The binder covers a surface made mostly of β-strands, plus a few neighboring loop residues, on a Two component regulator three Y domain-containing protein. That surface mixes tyrosines, lysines and arginines with an exposed methionine and stretches of accessible backbone. All the structures and binding effects described here are computed, and none has been measured.

Target sequence: MFKKAIVPLFSTVLLISGCGNEPSKVDTKEKVEQNKKDEKDKEAKPLVINEVKINKINEKTLKVDTKVEGEGVEYAYYIHKDKEVIKKIGYQSNPSLTYDIEGSGAYKVKVYVRDKNGKMNSRFTEEIKMGK

The starting binder is a 94-residue helical minibinder: QKFNINFKIPKEKITKDNPYDLLYYYINQPFEQFIQQQQQQQPGLSVEEKKRQLIMYKFALMDNIRDQDLDDEVEQKAIQVMNELNEKYLAQIQ

Backbone model:
């Protein structure tokens, strides 16, 4: 029996440290905040994975290369061996992953990408057999 | 700036029907709650900061979803839903 809502993360998420809370809508008669220099021009470039390749570099090392169109792209890699995730590599800026296998088996990698505008995508490589 | 997300997709309800519409329905709920709380608790934030926080929230929410071990096809649809919701709510921030 809990009356305490468990949404603490929502409340903390909007931690407003906001001492400067001004009445929200008063002079924002329009939400389009002066594109004062909108250097970005809000034109959201799509985040497209053009290619994901997996290659055997040697008997114990595979390499994943990803070609992506997007701005500020980061890459995460989930290594699958025999259909099980055995390693999760968090987001990094390098579109190329070199990975030393952890035993013989069938490997494929799910590449997750995200950009600075909040878009995300993912794609599997082909599967390759590693080791004997 | 850590988000403590306590969201779960009811997997048994997703894999039987049109997964996109059901995923949209469920995933939209935390987005909508985030936006409402941002408007109520942080009315003085600039538009740019509100958008940045939404993007960061989306990433944290996706990390949470990724750890739920959805089928790969369902996960891919969830990513598509997340992208659509991101655009929808970014366009509404003012």
């Amino acid at each position: 029996m809990f009356k305490k809502a468990i949404v603490p993360l929502f409340s903390t998420v909007l931690l407003i440290s906001g001492c400067g809370n001004e009445p929200s809508k008063v002079d924002t008669k329009e939400k389009v905040e002066q594109n004062k220099k909108d250097e970005k021009d809000k034109e959201a470039k799509p985040l497209v994975i053009n290619e994901v390749k997996i290659n055997k570099i040697n008997e114990k090392t595979l390499k994943v290369d990803t070609k992506v169109e997007g701005e500020g792209v980061e890459y995460a890699y989930y290594i699958h061996k025999d259909k099980e995730v055995i390693k999760k590599i968090g987001y990094q800026s390098n579109p190329s992953l070199t990975y030393d296998i952890e035993g013989s088996g069938a490997y494929k990698v799910k590449v997750y990408v995200r950009d600075k505008n909040g878009k995300m995508n993912s794609r599997f490589t082909e599967e390759i057999k590693m080791g004997k | 700036q850590k988000f403590n997300i306590n969201f779960k997709i009811p997997k048994e309800k997703i894999t039987k029907d049109n997964p996109y519409d059901l995923l949209y329905y469920y995933i939209n709920q935390p987005f909508e709650q985030f936006i409402q709380q941002q408007q109520q608790q942080q009315p003085g934030l600039s538009v740019e900061e509100k958008k940045r926080q939404l993007i960061m929230y989306k990433f944290a929410l996706m990390d949470n979803i990724r750890d739920q071990d959805l089928d790969d096809e369902v996960e891919q649809k969830a990513i598509q839903v997340m992208n659509e919701l991101n655009e929808k709510y970014l366009a509404q921030i003012q």

At the start, the binder's helix 2 runs past the target's N117, G118 and M120 and reaches its Y78, Y91 and K88. Helix 3 meets the target's K110, Y112 and the stretch from N117 to F124. A script picks the edits, and each variant is made from the running best and compared with it. Edits always refer to binder positions.

The first variant combines N6M and F59E, and is predicted to weaken binding greatly. Loop position 6 has no lasting contact with either side chain. In helix 2, F59 lies against the target's R114, G118 and M120, whereas E59 keeps only R114, as a salt bridge. The binder shifts, and its M82 also leaves the target's M120. A charge pair is probably poor compensation for a ring that covers this patch.

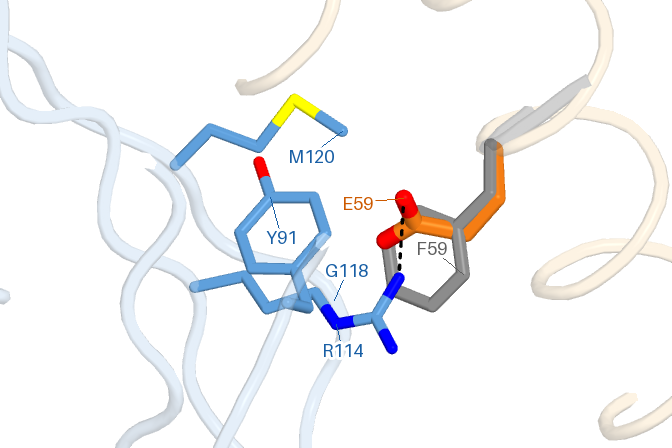
F59E near the target's Y91, R114, G118 and M120, with the old binder laid onto the new pose, the old side chain gray, the new one orange and target residues blue. These views use one predicted model apiece and draw its polar contacts as dashes; a bond that most other predictions lack is treated as absent in the text.

F3M with E75Y is expected to reduce affinity sharply. F3 is a loop residue with no stable hold on the target. E75, in helix 3, forms a salt bridge with the target's K110 and both hydrogen-bonds to and rests against its Y112. Tyrosine cannot supply that negative charge, which may be the problem, but the variant's placement is too uncertain to read new contacts from.

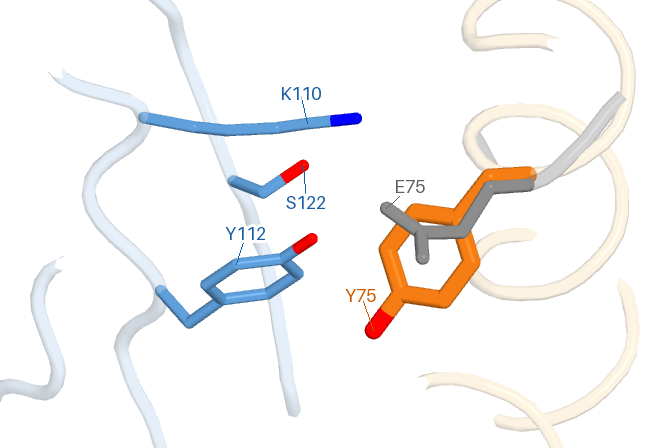
E75Y beside the target's K110, Y112 and S122, with the variant laid onto the earlier design's pose.

Pairing I55T with R66M leaves predicted binding about the same. Both sit in helix 2. I55 rests on the target's N117 and G118, which the smaller T55 only grazes. M66 keeps arginine's packing against the target's Y78 and Y112 but drops its hydrogen bond to Y91. The charge at 66 looks dispensable, although a gain from one edit could be masking a loss from the other. The starting design remains the running best.

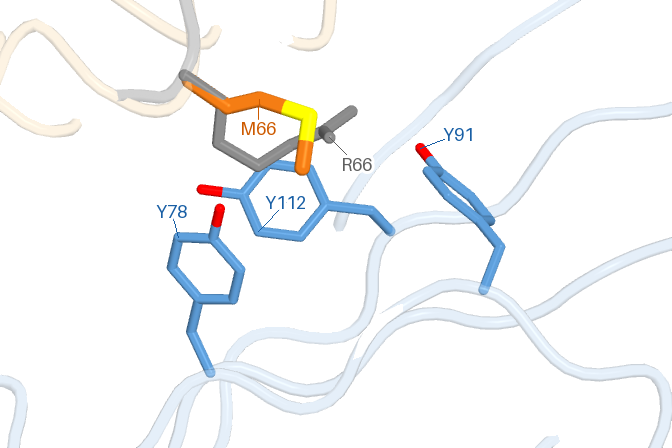
R66M among the target's Y78, Y91 and Y112, with the old binder laid onto the new pose.

A large drop in affinity is expected from D67L and E75Q together. L67, in helix 2, has nothing to replace aspartate's salt bridge with the target's K88. Q75 still hydrogen-bonds to the target's K110, but loses the charge pairing and the hold on Y112. Each edit removes an acid facing a lysine, so charge complementarity probably matters here, though the cost cannot be divided between them.

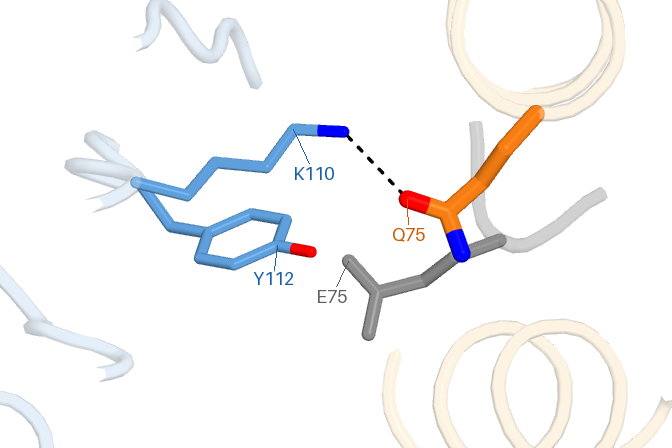
E75Q next to the target's K110 and Y112.

G44I plus Y57L is also predicted to weaken binding by a wide margin. Neither loop position 44 nor helix 2 position 57 holds the target, before or after. The binder moves, and its Q76 trades a hydrogen bond to the target's N121 for one to the S122 backbone. These contacts do little to explain the loss. Replacing a flexible loop glycine with a branched residue might strain the binder's own fold.

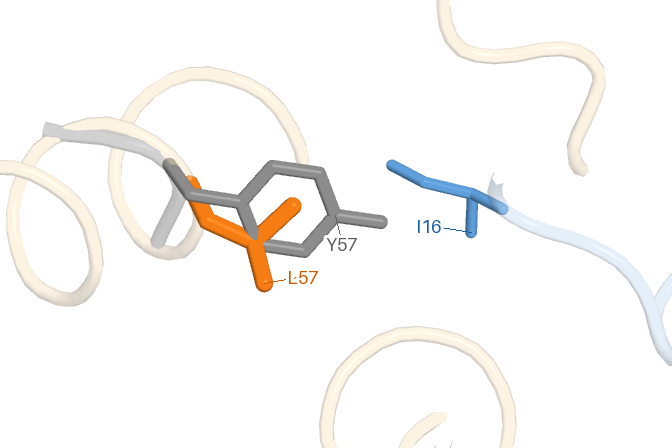
Y57L and the target's I16, with the old binder laid onto the new pose.

With D72V and Q94R, expected affinity falls steeply. Position 94, at the binder's C-terminus, stays clear of the interface. D72 in helix 3 pairs with the target's K110 and lies against F124. Valine preserves the F124 contact but not the salt bridge, and the binder's Q76 lets go of the target's N121. The likely lesson is that hydrophobic contact alone is not enough at 72.

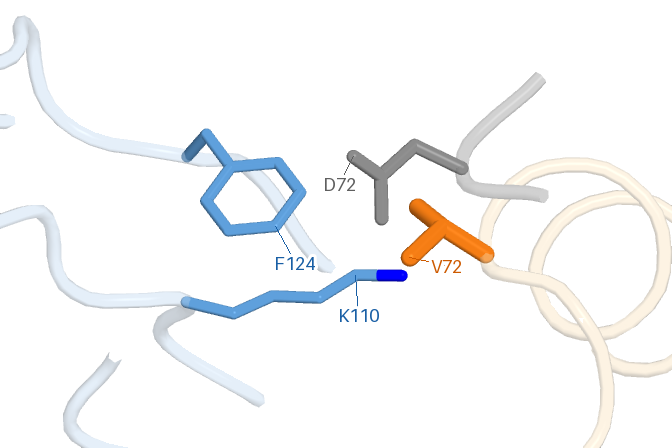
D72V beside the target's K110 and F124.

K58R and N83Q look conservative, yet they are predicted to weaken binding substantially. In helix 2, R58 reproduces lysine's hydrogen bond to the target's G118 backbone and its packing on G118 and M120. In helix 3, N83 hydrogen-bonds to the target's M120 backbone, while Q83 merely brushes that region. The binder's N86 and E87 also lose their bonds to the target's N117 and K119. An extra methylene may put the amide out of register, though the bulkier arginine could contribute.

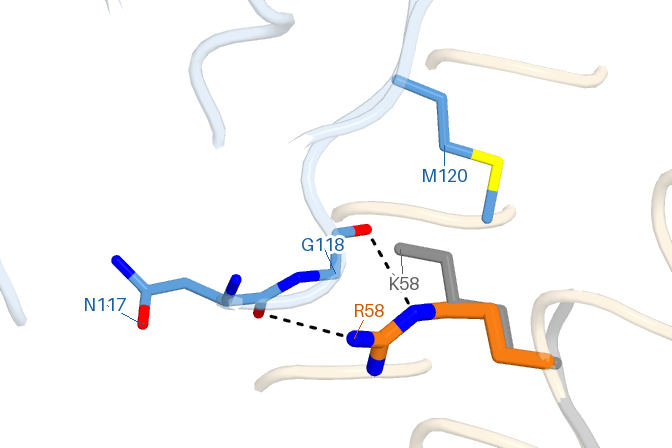
K58R near the target's N117, G118 and M120, with the old binder laid onto the new pose.

Two tyrosines, K58Y and F59Y, are expected to reduce affinity markedly. The old local contacts survive, and there are new hydrogen bonds to the target's backbone, from Y58 to M120 and from Y59 to D115. However, the binder shifts, its M82 comes off the target's M120, and its N86 switches from the N117 backbone to that of G118. Added bulk may be crowding the site, so extra hydrogen bonds need not mean a better fit.

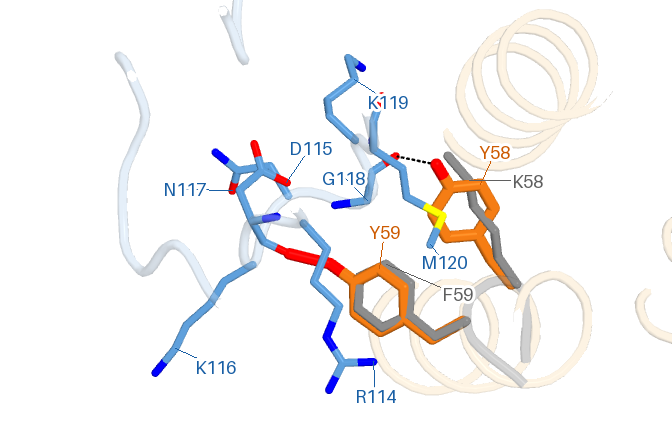
K58Y and F59Y along the target's R114 to M120, with the old binder laid onto the new pose.

The variant carrying N4I and E75I is predicted to weaken binding. In the binder's opening loop, I4 gains only a glancing contact with the target's L14. I75 gives up the salt bridge to the target's K110 and the hydrogen bond to Y112, and hardly reaches that ring. Tyrosine, glutamine and isoleucine at 75 have each appeared in a poorer variant, which points to a need for the carboxylate.

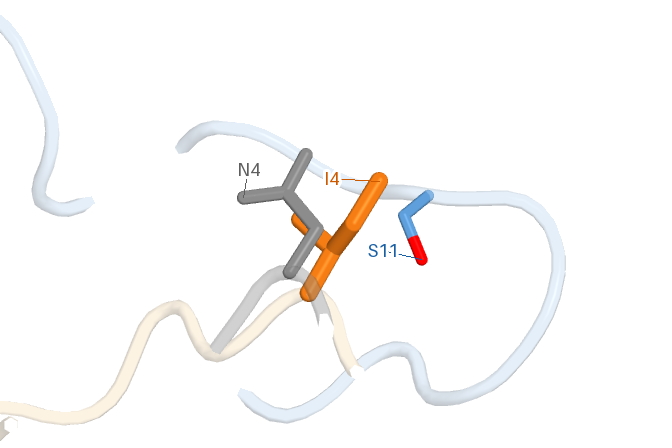
N4I near the target's S11, with the old binder laid onto the new pose.

Making N83H and E87D in helix 3 brings a large predicted loss of affinity. H83 retains the hydrogen bond to the target's M120 backbone and adds packing on K119 and M120. The shorter D87 no longer reaches the target's K119. As the pose adjusts, the binder's I55 loses the target's G118 and its N86 loses the N117 backbone. Keeping the backbone bond at 83 is evidently not sufficient, and either the larger ring or the shortened acid could be responsible.

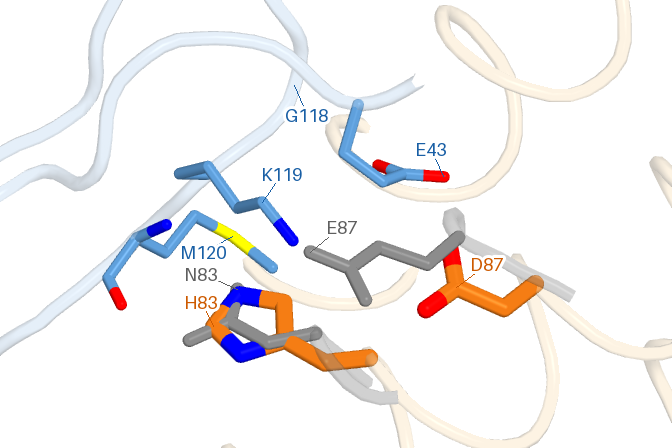
N83H and E87D with the target's E43, G118, K119 and M120.

P30R together with D63M is expected to reduce affinity. Position 30 in helix 1 is off the interface in both forms, and D63 in helix 2 has only a faint contact with the target's Y91, which methionine lacks. Elsewhere the binder's D67 gains a hydrogen bond to the target's Y78, and its Q76 loses one to N121. The contacts offer no clear cause for the decline.

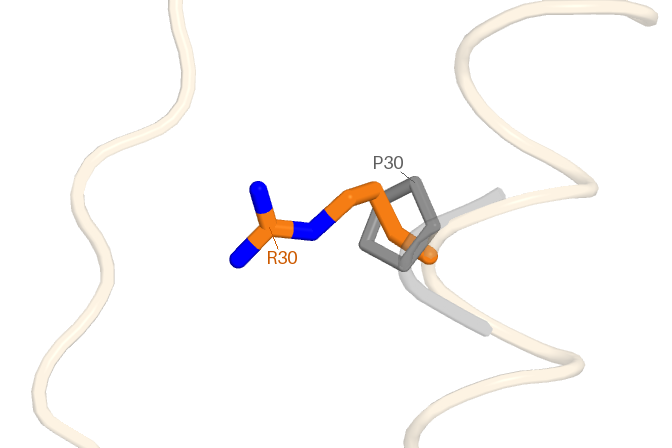
P30R, with the old binder laid onto the new pose and no target residue close enough to draw.

For G44R and F59H, the prediction is weaker binding. Loop position 44 again makes no persistent contact. H59 still lies against the target's R114 and M120 but misses G118, and the binder's M82 slips off M120. That same slip accompanies glutamate and tyrosine at 59. Phenylalanine's size and nonpolar ring seem to suit this spot better than any of these more polar replacements.

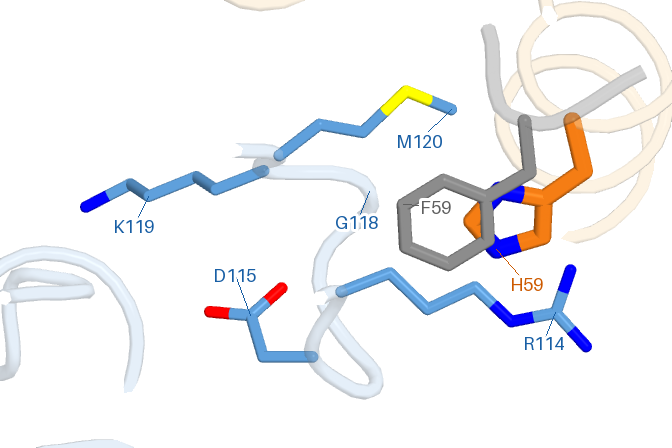
F59H among the target's R114, D115, G118, K119 and M120.

V47I and I55M, both in helix 2, are predicted to weaken binding. Position 47 does not engage the target either way. M55 keeps the contact with the target's G118 but loses N117. Isoleucine may fit this turn better, but the variant with T55 loosens the same contacts with no net penalty, so the explanation is tentative.

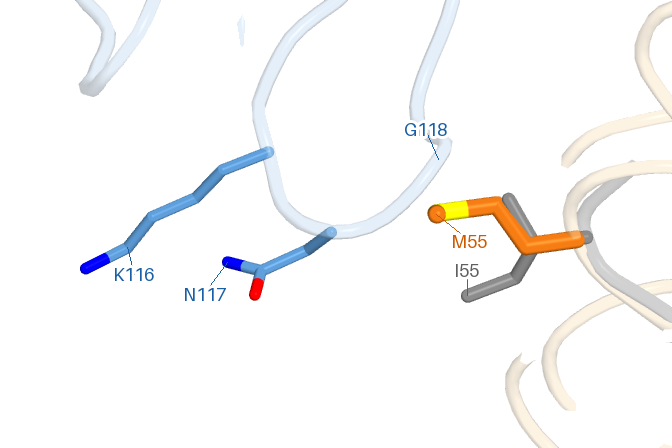
I55M near the target's K116, N117 and G118, with the old binder laid onto the new pose.

Changing the opening loop with N4Y and N6D has no appreciable effect on expected affinity. Neither asparagine has a regular partner on the target. Y4 finds none either, and D6 only skims the target's A5, I6 and V7. These positions appear to contribute little, and the starting design is still the running best.

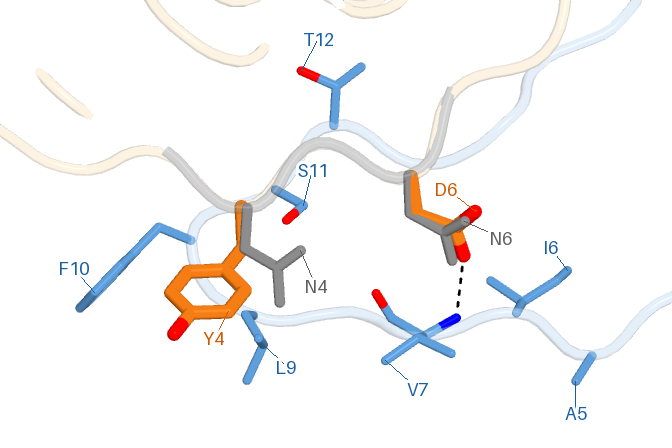
N4Y and N6D near the target's A5 to V7 and L9 to T12, with the old binder laid onto the new pose.

N4A with I79V is expected to reduce affinity heavily. Position 4 stays out of contact. I79 in helix 3 spans the target's Y112 and M120, while valine, one carbon smaller, reaches only M120. Since position 4 tolerates tyrosine in the previous variant, poorer filling at 79 is the likelier cause, though it is not tested alone.

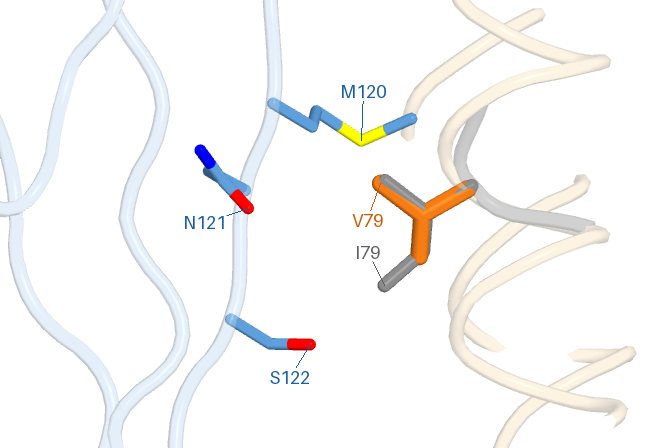
I79V beside the target's M120, N121 and S122, with the old binder laid onto the new pose.

K2H and R66I together are predicted to strengthen binding. H2, in the opening loop, lightly touches the target's F10, S11 and T12, where lysine has no fixed contact. I66 keeps the packing on the target's Y78 and Y112 and drops the hydrogen bond to Y91, while the binder's M82 leaves the target's M120. A neutral, hydrophobic side chain plausibly suits these rings on a lysine-rich surface. Still, R66M gave no net gain alongside I55T, and H2 may share the credit. Both edits carry forward into the new running best.

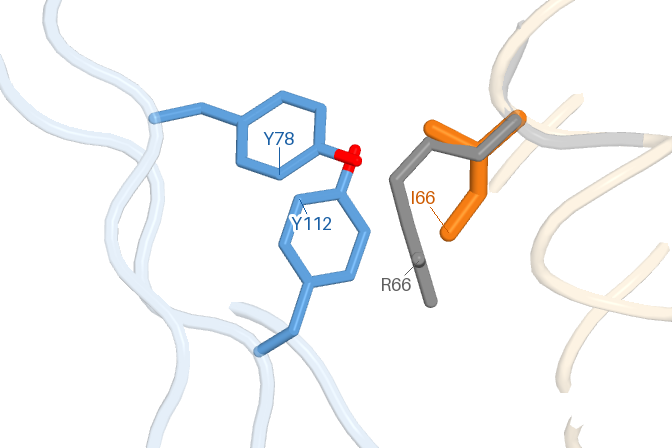
R66I against the target's Y78 and Y112, with the old binder laid onto the new pose.

On that background, K58A and I66M are expected to enhance affinity further. A58 gives up lysine's hydrogen bond and packing at the target's G118 and only just meets M120. M66 adds the target's Y91 to the contacts with Y78 and Y112, and the binder adopts a different pose. Flexible methionine may spread across the tyrosines better, while alanine may make room and removes a positive charge near a basic surface. The two effects cannot be separated. This variant becomes the running best, with K2H retained.

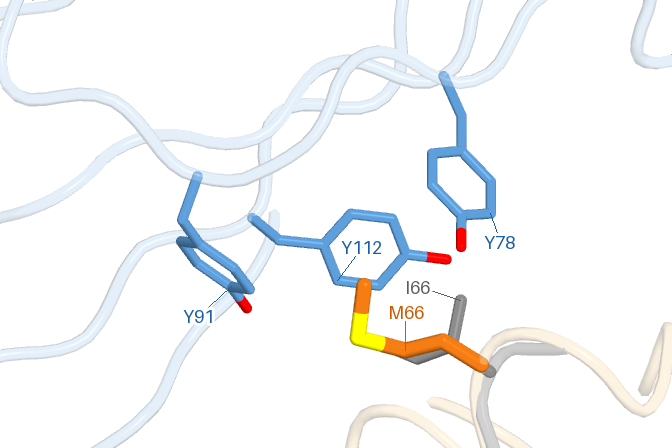
I66M among the target's Y78, Y91 and Y112, with the old binder laid onto the new pose.

M66L with N86S leaves predicted binding essentially unchanged. Of the tyrosines that M66 touches, L66 keeps only the target's Y112. In helix 3, N86 hydrogen-bonds to the target's G118 backbone in the running best, and serine just grazes that residue. The pose is different again, and the thinner contacts do not explain why the variant holds level. They do caution against treating either lost contact as essential. Neither edit is kept.

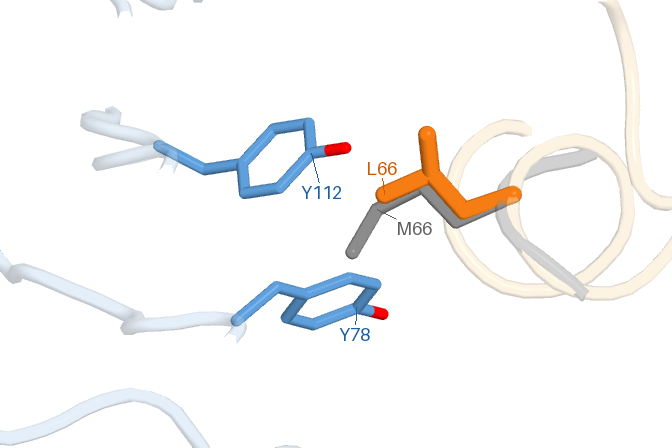
M66L near the target's Y78 and Y112, with the old binder laid onto the new pose.

M66W and E73T are predicted to weaken binding. Position 73 in helix 3 has no settled contact before or after. W66 lies against the target's Y91 and Y112 but loses Y78. The binder's E87 regains its salt bridge with the target's K119, while its E75 and I79 stop packing on the target's Y112 and M120, respectively. The rigid indole may be too large to fit without displacing these neighbors.

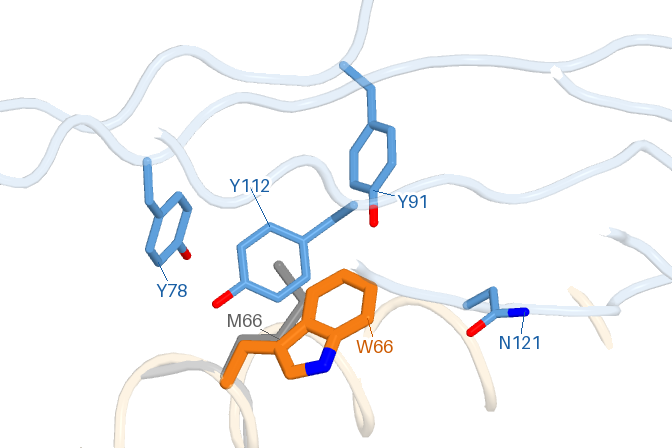
M66W with the target's Y78, Y91, Y112 and N121, with the old binder laid onto the new pose.

The best design overall carries K2H, K58A and R66M, the last reached by way of isoleucine. It is predicted to bind much more strongly than the start, and its interface is modelled with confidence.

Final sequence: QHFNINFKIPKEKITKDNPYDLLYYYINQPFEQFIQQQQQQQPGLSVEEKKRQLIMYAFALMDNIMDQDLDDEVEQKAIQVMNELNEKYLAQIQ

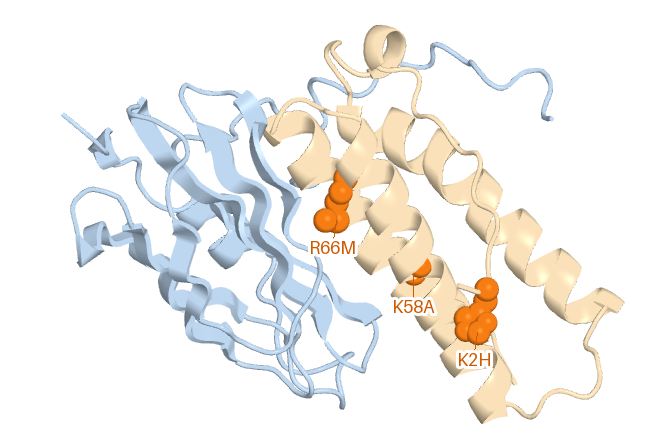
The whole final complex, with the target pale blue, the binder pale orange and the side chains that differ from the start as orange spheres.

For this target, the predictions favor a hydrophobic center bordered by acids and backbone hydrogen bonds. The binder's F59, M62, I79 and M82 gather around the target's M120, with I55 resting on the N117 and G118 turn. Phenylalanine is the preferred residue tried at 59, and isoleucine at 79. Position 66 does best with a medium-sized hydrophobic side chain against the target's Y78, Y91 and Y112: methionine in the best design, with leucine comparable. Alanine at 58 fares better than larger residues, although always in the company of another edit.

Around that center, the predictions favor keeping the binder's D67 opposite the target's K88, and its D72 and E75 opposite K110, with E75 also bonding to Y112. The binder's Q76, N83 and N86 hydrogen-bond to the target's backbone at S122, M120 and G118, respectively, and asparagine looks like the right size at 83, while 86 seems more forgiving. The changes to avoid are neutralizing those acids, making 59 polar, shrinking 79, and adding bulk at 58 or 83 or a tryptophan at 66. Positions away from the interface also deserve care, since some variants lose predicted affinity without altering any firm contact at the edited sites.